Student: What is the target, and where does the binder sit?

Tutor: It is an anti-anti-sigma factor from Vibrionaceae. Our nanobody sits against a patch of helices and adjoining loops. All structures and binding effects here are computed and would need testing in the laboratory.

Student: I have the sequences, with residues numbered sequentially along each chain.

Target: MDCLLGESLEISTVMDAKIQYAEWLKQSSLLRVNASQVSKVDTAGVQLLASLFVSAKQLNVAIELSESSAVLTEAFVTLGLTSVFNDETDG

Starting nanobody: QVQLVESGGGLVQPGGSLRLSCAASGSISSDYDHGWYRQAPGKQRELVAHINSNGRLSYADSVKGRFTISRDNAKNTVYLQMNSLKPEDTAVYYCNERDPDYLFITGGGNTAGSSWGQGTQVTVSS

The two are predicted to dock like this:
Amino acid sequence: MDCLLGESLEISTVMDAKIQYAEWLKQSSLLRVNASQVSKVDTAGVQLLASLFVSAKQLNVAIELSESSAVLTEAFVTLGLTSVFNDETDG
Amino acid sequence: QVQLVESGGGLVQPGGSLRLSCAASGSISSDYDHGWYRQAPGKQRELVAHINSNGRLSYADSVKGRFTISRDNAKNTVYLQMNSLKPEDTAVYYCNERDPDYLFITGGGNTAGSSWGQGTQVTVSS
Repeated sequence: MDCLLGESLEISTVMDAKIQYAEWLKQSSLLRVNASQVSKVDTAGVQLLASLFVSAKQLNVAIELSESSAVLTEAFVTLGLTSVFNDETDG
Repeated sequence: QVQLVESGGGLVQPGGSLRLSCAASGSISSDYDHGWYRQAPGKQRELVAHINSNGRLSYADSVKGRFTISRDNAKNTVYLQMNSLKPEDTAVYYCNERDPDYLFITGGGNTAGSSWGQGTQVTVSS
């Protein structure tokens, strides 16, 4: 299932994103998350995205992240979340 | 608010079978996810078997073909049938009920929309 992230992963979009992420987890056993449009992030948005990846692992849903922008990649590093996104699909 | 109590654990020889039961103090909702997780000493809790709100079943690779999860809503009970048990299946087994609209948090804890039982010990040894 191809999952396109919006431009903003921030506190203002977290409520809508939470609903969407839960729906993705219900619908498919494979999530291909595309971050090509992400240009704005804050701690809340990035941590919610990390919760999607943690939830996929806990539910045996395969998940991958593609086309991560520099702003999103830097946020992973700053928040210590790089391992959540890069190698948790090794099963 | 739902309290979950696991039972049916015990000591069993390799190749044996056990059926774990998870009784809820309230109603079990078919709109929620249910799962069995296990934790061996010194290891992280891992998924064993899961049934989601849409009825999709999932099993860890290590238990596929040997374990079966099921629900009986009339008895408010979730079961794990474990066949062909191996020493590596030795662990504490936990039952989980989860609102599928909630995500797991990054810290490994899950308090909102999720309930855990206290666990039942399964030991597979000759």

Swaps are always in the nanobody, made on the best design so far, the baseline. Round one combines N52D and Y59I in CDR2 with F104K in CDR3. What do the old residues touch?

Tutor: On the target, N52 grazes K26 and the backbone of Y59 hydrogen-bonds to N60. F104 rests against target S55, Q58 and L59, with backbone hydrogen bonds to S51 and S55. The modelled interaction gets weaker, and no reliable pose emerges. Lysine may suit the ring's niche poorly, but three swaps share the blame.

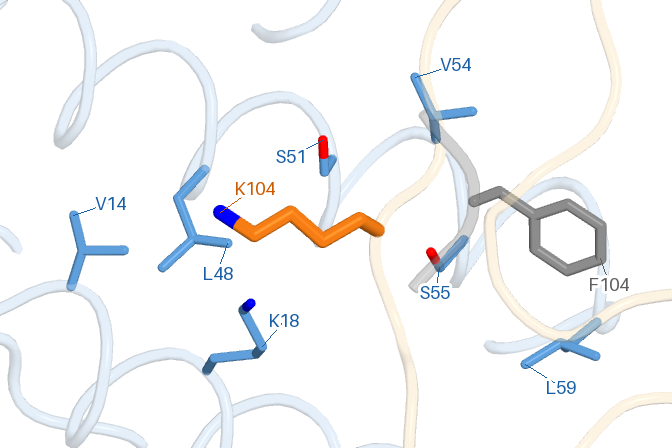
F104K, overlaid on the earlier pose near target S51, S55 and L59, with the old side chain gray, the new one orange and target residues blue. Dashes in these pictures mark polar contacts in a single prediction; the discussion ignores those that don't recur across predictions.

Student: Round two tries S53G, F104L and I105V. Besides F104's contacts, S53 brushes target K26, and I105 brushes target S51 and V54.

Tutor: Computed binding goes down, and the placement is uncertain. All three side chains shrink, which may cost contact surface.

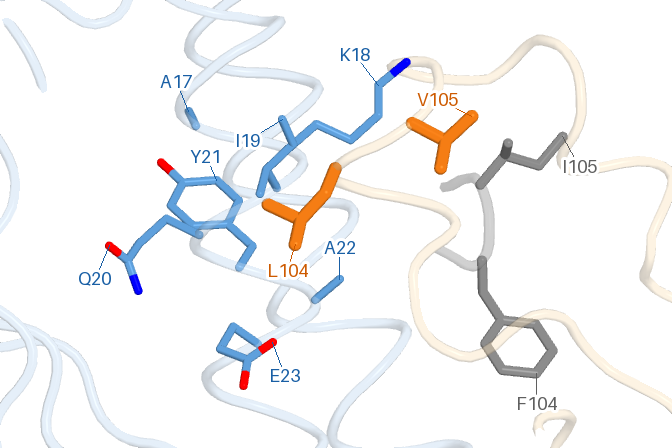
F104L and I105V, overlaid on the earlier pose, with target K18, Y21 and A22.

Student: What about H50V, N52H and T106V? H50 leans on target L59, N52 skims target K26, and T106 meets target A50.

Tutor: The trio is predicted to strengthen binding and becomes the baseline. H52 takes over against target L59, V50 only grazes it, and V106 keeps target A50. Valine is threonine's nonpolar counterpart, plausibly a better match for alanine, though no swap is isolated. The gain comes despite lost hydrogen bonds from R56 to target Q27 and from S58 to target N60.

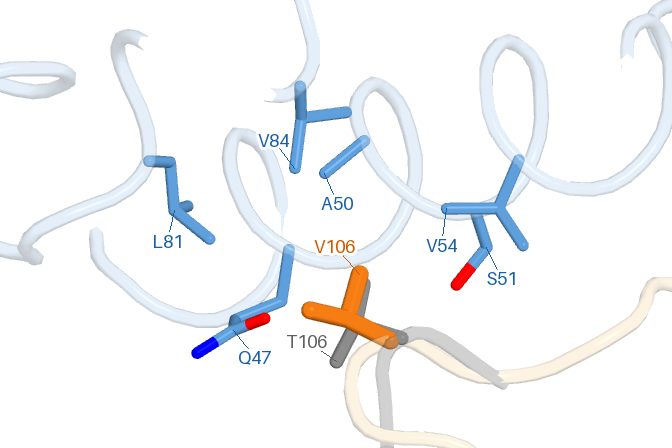
T106V beside target A50, L81 and V84.

Student: Next come R56K and P100K. In CDR2, R56 now hydrogen-bonds to the backbone of target S28 and lies against S29. In CDR3, P100 rests on target K26.

Tutor: Computed binding falls sharply, with no dependable pose. Lysine keeps arginine's charge but lacks its broad hydrogen-bonding tip, and losing proline may loosen the loop. Either could matter.

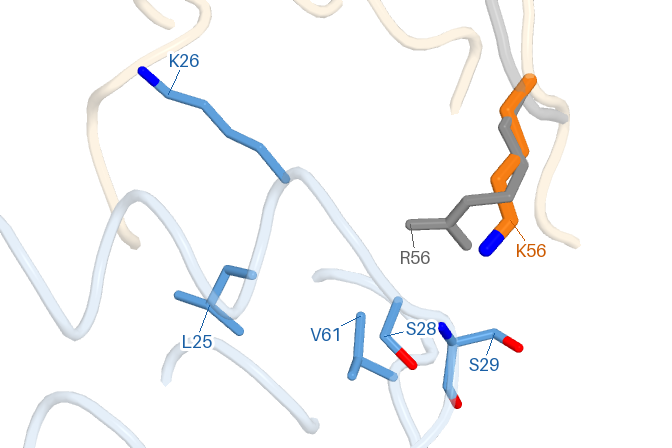
R56K, overlaid on the earlier pose, near target K26, S28 and S29.

Student: And S58G with V106G? S58 lightly touches target L59 and N60, while V106 sits against target A50.

Tutor: The modelled interaction gets much weaker, and its geometry is unresolved. Glycines remove side chains and add flexibility, so the nonpolar contact at 106 or the loop shapes may suffer.

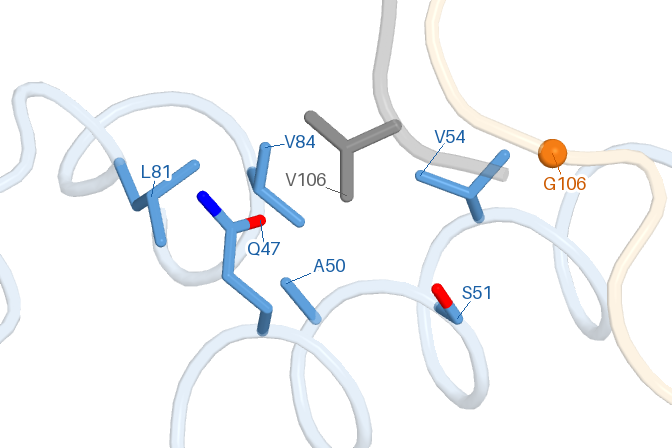
V106G, overlaid on the earlier pose, near target A50, L81 and V84.

Student: Round six is S58N alone, at that same light contact with target L59 and N60.

Tutor: It is predicted to weaken binding. Without a trustworthy pose, the contacts cannot say why.

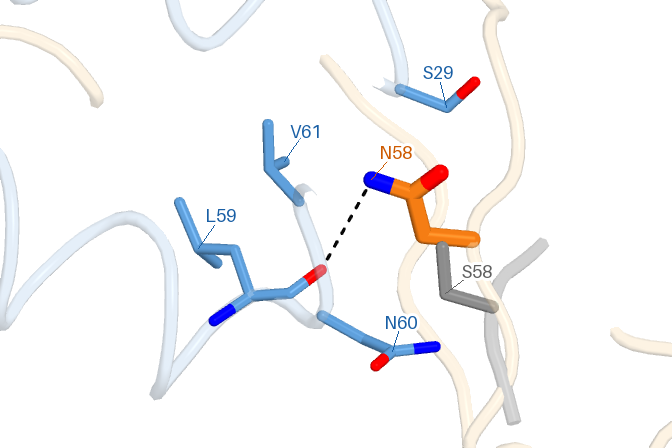
S58N near target L59, N60 and V61.

Student: How about Y59F and P100F? Y59 has its backbone bond to target N60, and P100 lies against target K26.

Tutor: This variant is predicted to bind far more weakly, and it finds no convincing position. Phenylalanine could still make that backbone bond, so I suspect the bulky ring at 100, though the lost hydroxyl at 59 may count too.

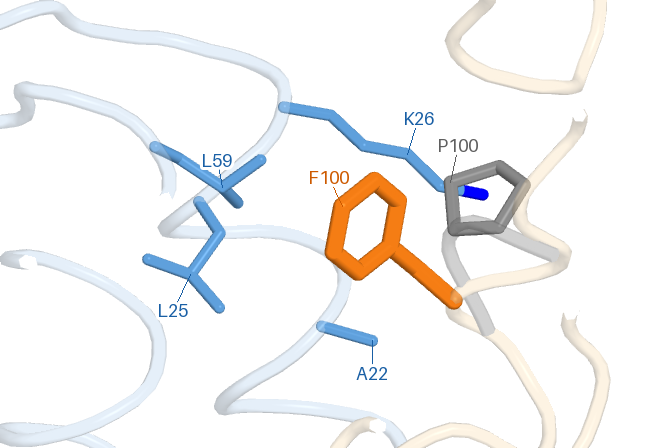
P100F near target A22, L25 and K26.

Student: Then R56Y, replacing the arginine that reaches target S28 and S29?

Tutor: Computed binding drops steeply, leaving the pose in doubt. A stiff ring probably cannot follow the target's loop and bond to its backbone as arginine does.

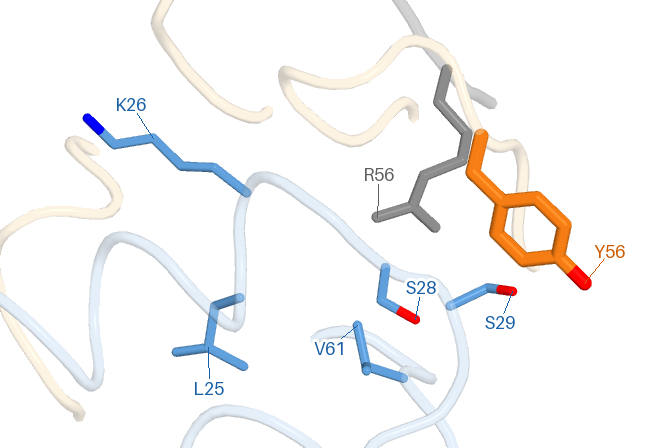
R56Y near target K26, S28 and S29.

Student: Round nine takes F104L by itself, where the ring meets target S55, Q58 and L59.

Tutor: The modelled interaction gets far weaker, with no settled pose. Leucine is hydrophobic too, so the ring's size and flat shape seem to matter.

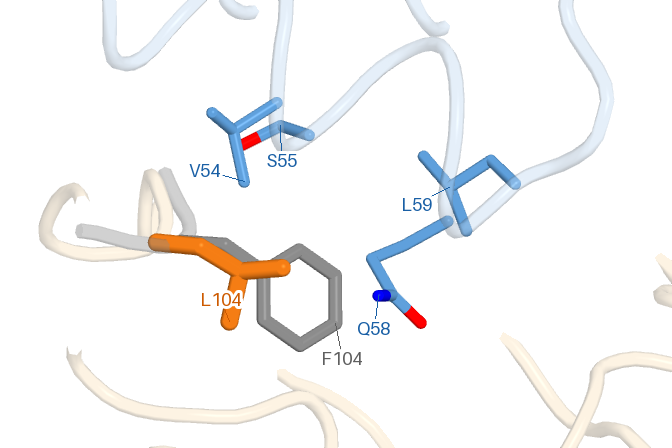
F104L beside target V54, S55, Q58 and L59.

Student: What does R98F do? That CDR3 arginine lies against target L59.

Tutor: It is predicted to weaken binding greatly, and the complex is poorly defined. A ring sounds suitable beside leucine, but arginine's flexible chain may fit better, or its charged tip may support the loop.

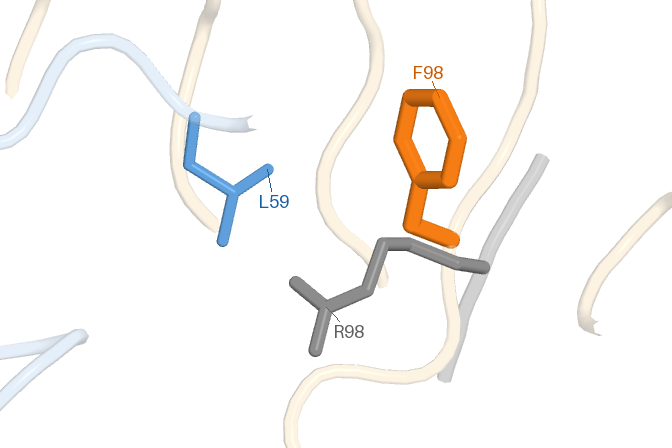
R98F beside target L59.

Student: And R98V, at the same contact with target L59?

Tutor: Computed binding goes far down, again without a reliable pose. Both large and small nonpolar replacements fare badly, suggesting that arginine's reach or polarity is needed.

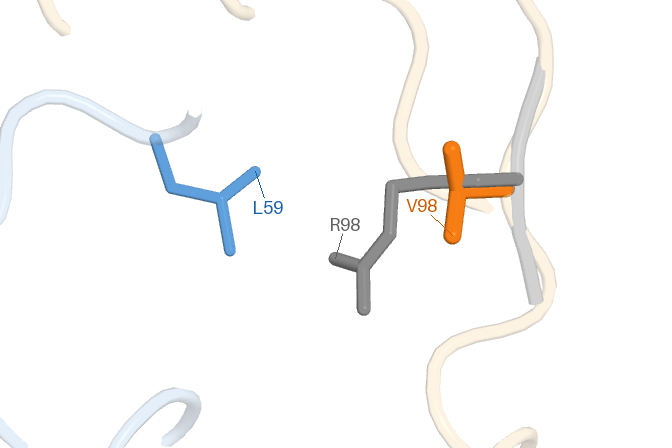
R98V, overlaid on the earlier pose, beside target L59.

Student: Round twelve pairs D101Y with I105G. D101 forms a salt bridge with target K26 but sits near the similarly charged E23. I105 skims target S51 and V54.

Tutor: Computed binding stays about level, so the baseline stands. Y101 rests against target I19 and A22 and hydrogen-bonds to E23, while G105 remains peripheral. CDR2 gains contacts with target K26, but R98, P100 and V106 lose their packing. Gains and losses may simply cancel.

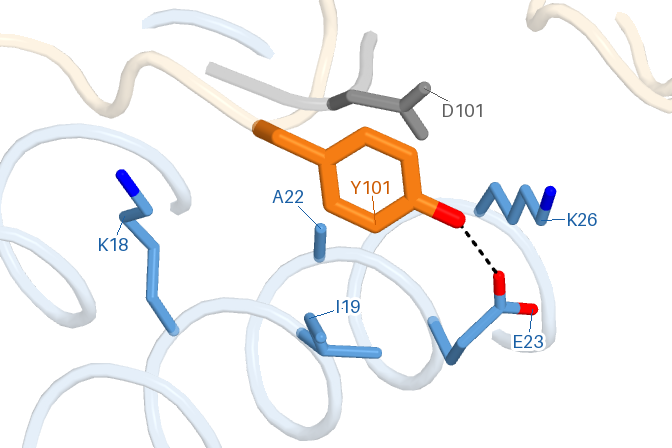
D101Y near target I19, A22, E23 and K26.

Student: What happens with R56N, at the contact with target S28 and S29?

Tutor: The design is predicted to bind much more weakly, with no clear placement. Asparagine can hydrogen-bond but is short. Together with the lysine and tyrosine variants, this suggests that both arginine's length and its tip count.

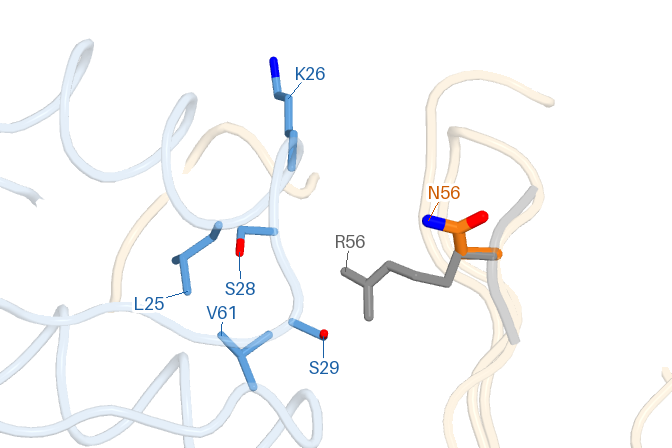
R56N, overlaid on the earlier pose, near target K26, S28 and S29.

Student: Now V50A. The valine only just reaches target Q58 and L59.

Tutor: The modelled interaction gets weaker. A50 in the nanobody keeps no consistent touch with the target. Valine may fill useful space or brace its neighbours.

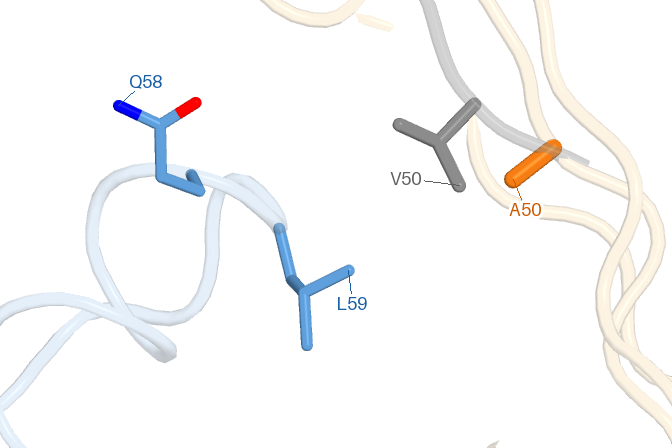
V50A near target Q58 and L59.

Student: Round fifteen combines S58N and P100K. S58 grazes target L59 and N60, and P100 rests on target K26.

Tutor: Computed binding goes up substantially, giving a new baseline. The backbone of K100 hydrogen-bonds to target K26, while N58 brushes target L59 and V61. H52 gains contact with target K26, R56 with target Q27, and framework D61 bonds to target N60. Lost are R56's bond to target S28, R98's contact with target L59 and the D101 salt bridge.

Unlike proline, lysine has a backbone NH and more freedom, which may let the interface resettle. Yet S58N alone lowers computed binding, as does P100K with R56K, so the benefit seems to depend on the combination.

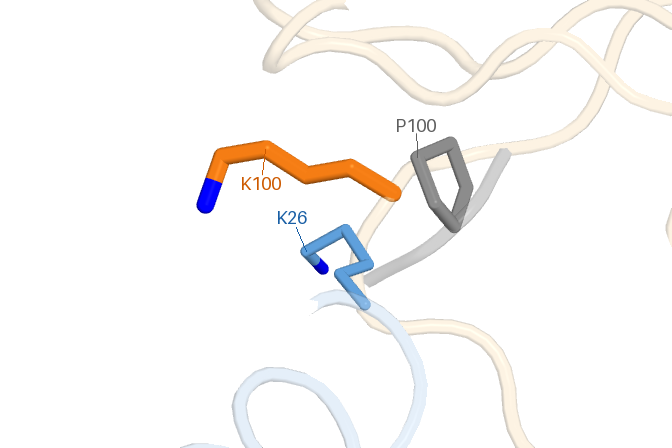
P100K beside target K26.

Student: And G109S in CDR3, where glycine lightly touches target Q58?

Tutor: It is predicted to bind more tightly and is kept. S109 has no lasting target contact, though D101 now rests against target A22. The effect is probably indirect, perhaps through a steadier loop.

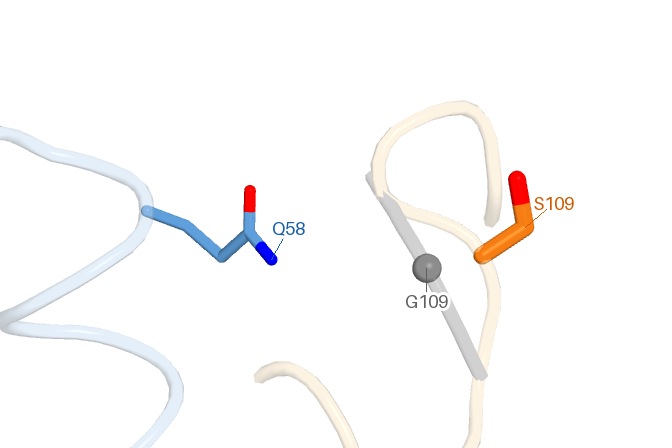
G109S near target Q58.

Student: Which design is best overall?

Tutor: That one, carrying H50V, N52H, S58N, P100K, T106V and G109S. It is predicted to bind far more tightly than the start, with a confidently modelled interface.

Final nanobody: QVQLVESGGGLVQPGGSLRLSCAASGSISSDYDHGWYRQAPGKQRELVAVIHSNGRLNYADSVKGRFTISRDNAKNTVYLQMNSLKPEDTAVYYCNERDKDYLFIVGGSNTAGSSWGQGTQVTVSS

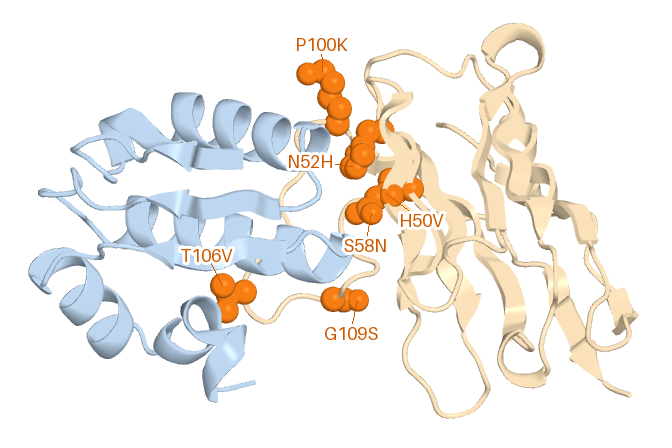
The final complex, with the target pale blue, the binder pale orange and the changed side chains as orange spheres.

Student: So what does this target want from a binder?

Tutor: The predictions favor nonpolar CDR3 side chains along the helices: aromatic F104 at target S55, Q58 and L59, L103 at target K18, Y21 and A22, and V106 at target A50, L81 and V84.

Around target K26 they favor long R56, with H52, hydrogen bonds from N54 and the K100 backbone, and D101, whose salt bridge is back in the final model. At target L59 and N60, they favor hydrogen bonds from N58, D61 and the Y59 backbone, with framework L47 against the leucine.

Keep N58 and K100 together, and retain serine at 109. Avoid replacing R56, shrinking F104 or V50, or making R98 nonpolar, since even modest changes there are predicted to weaken binding.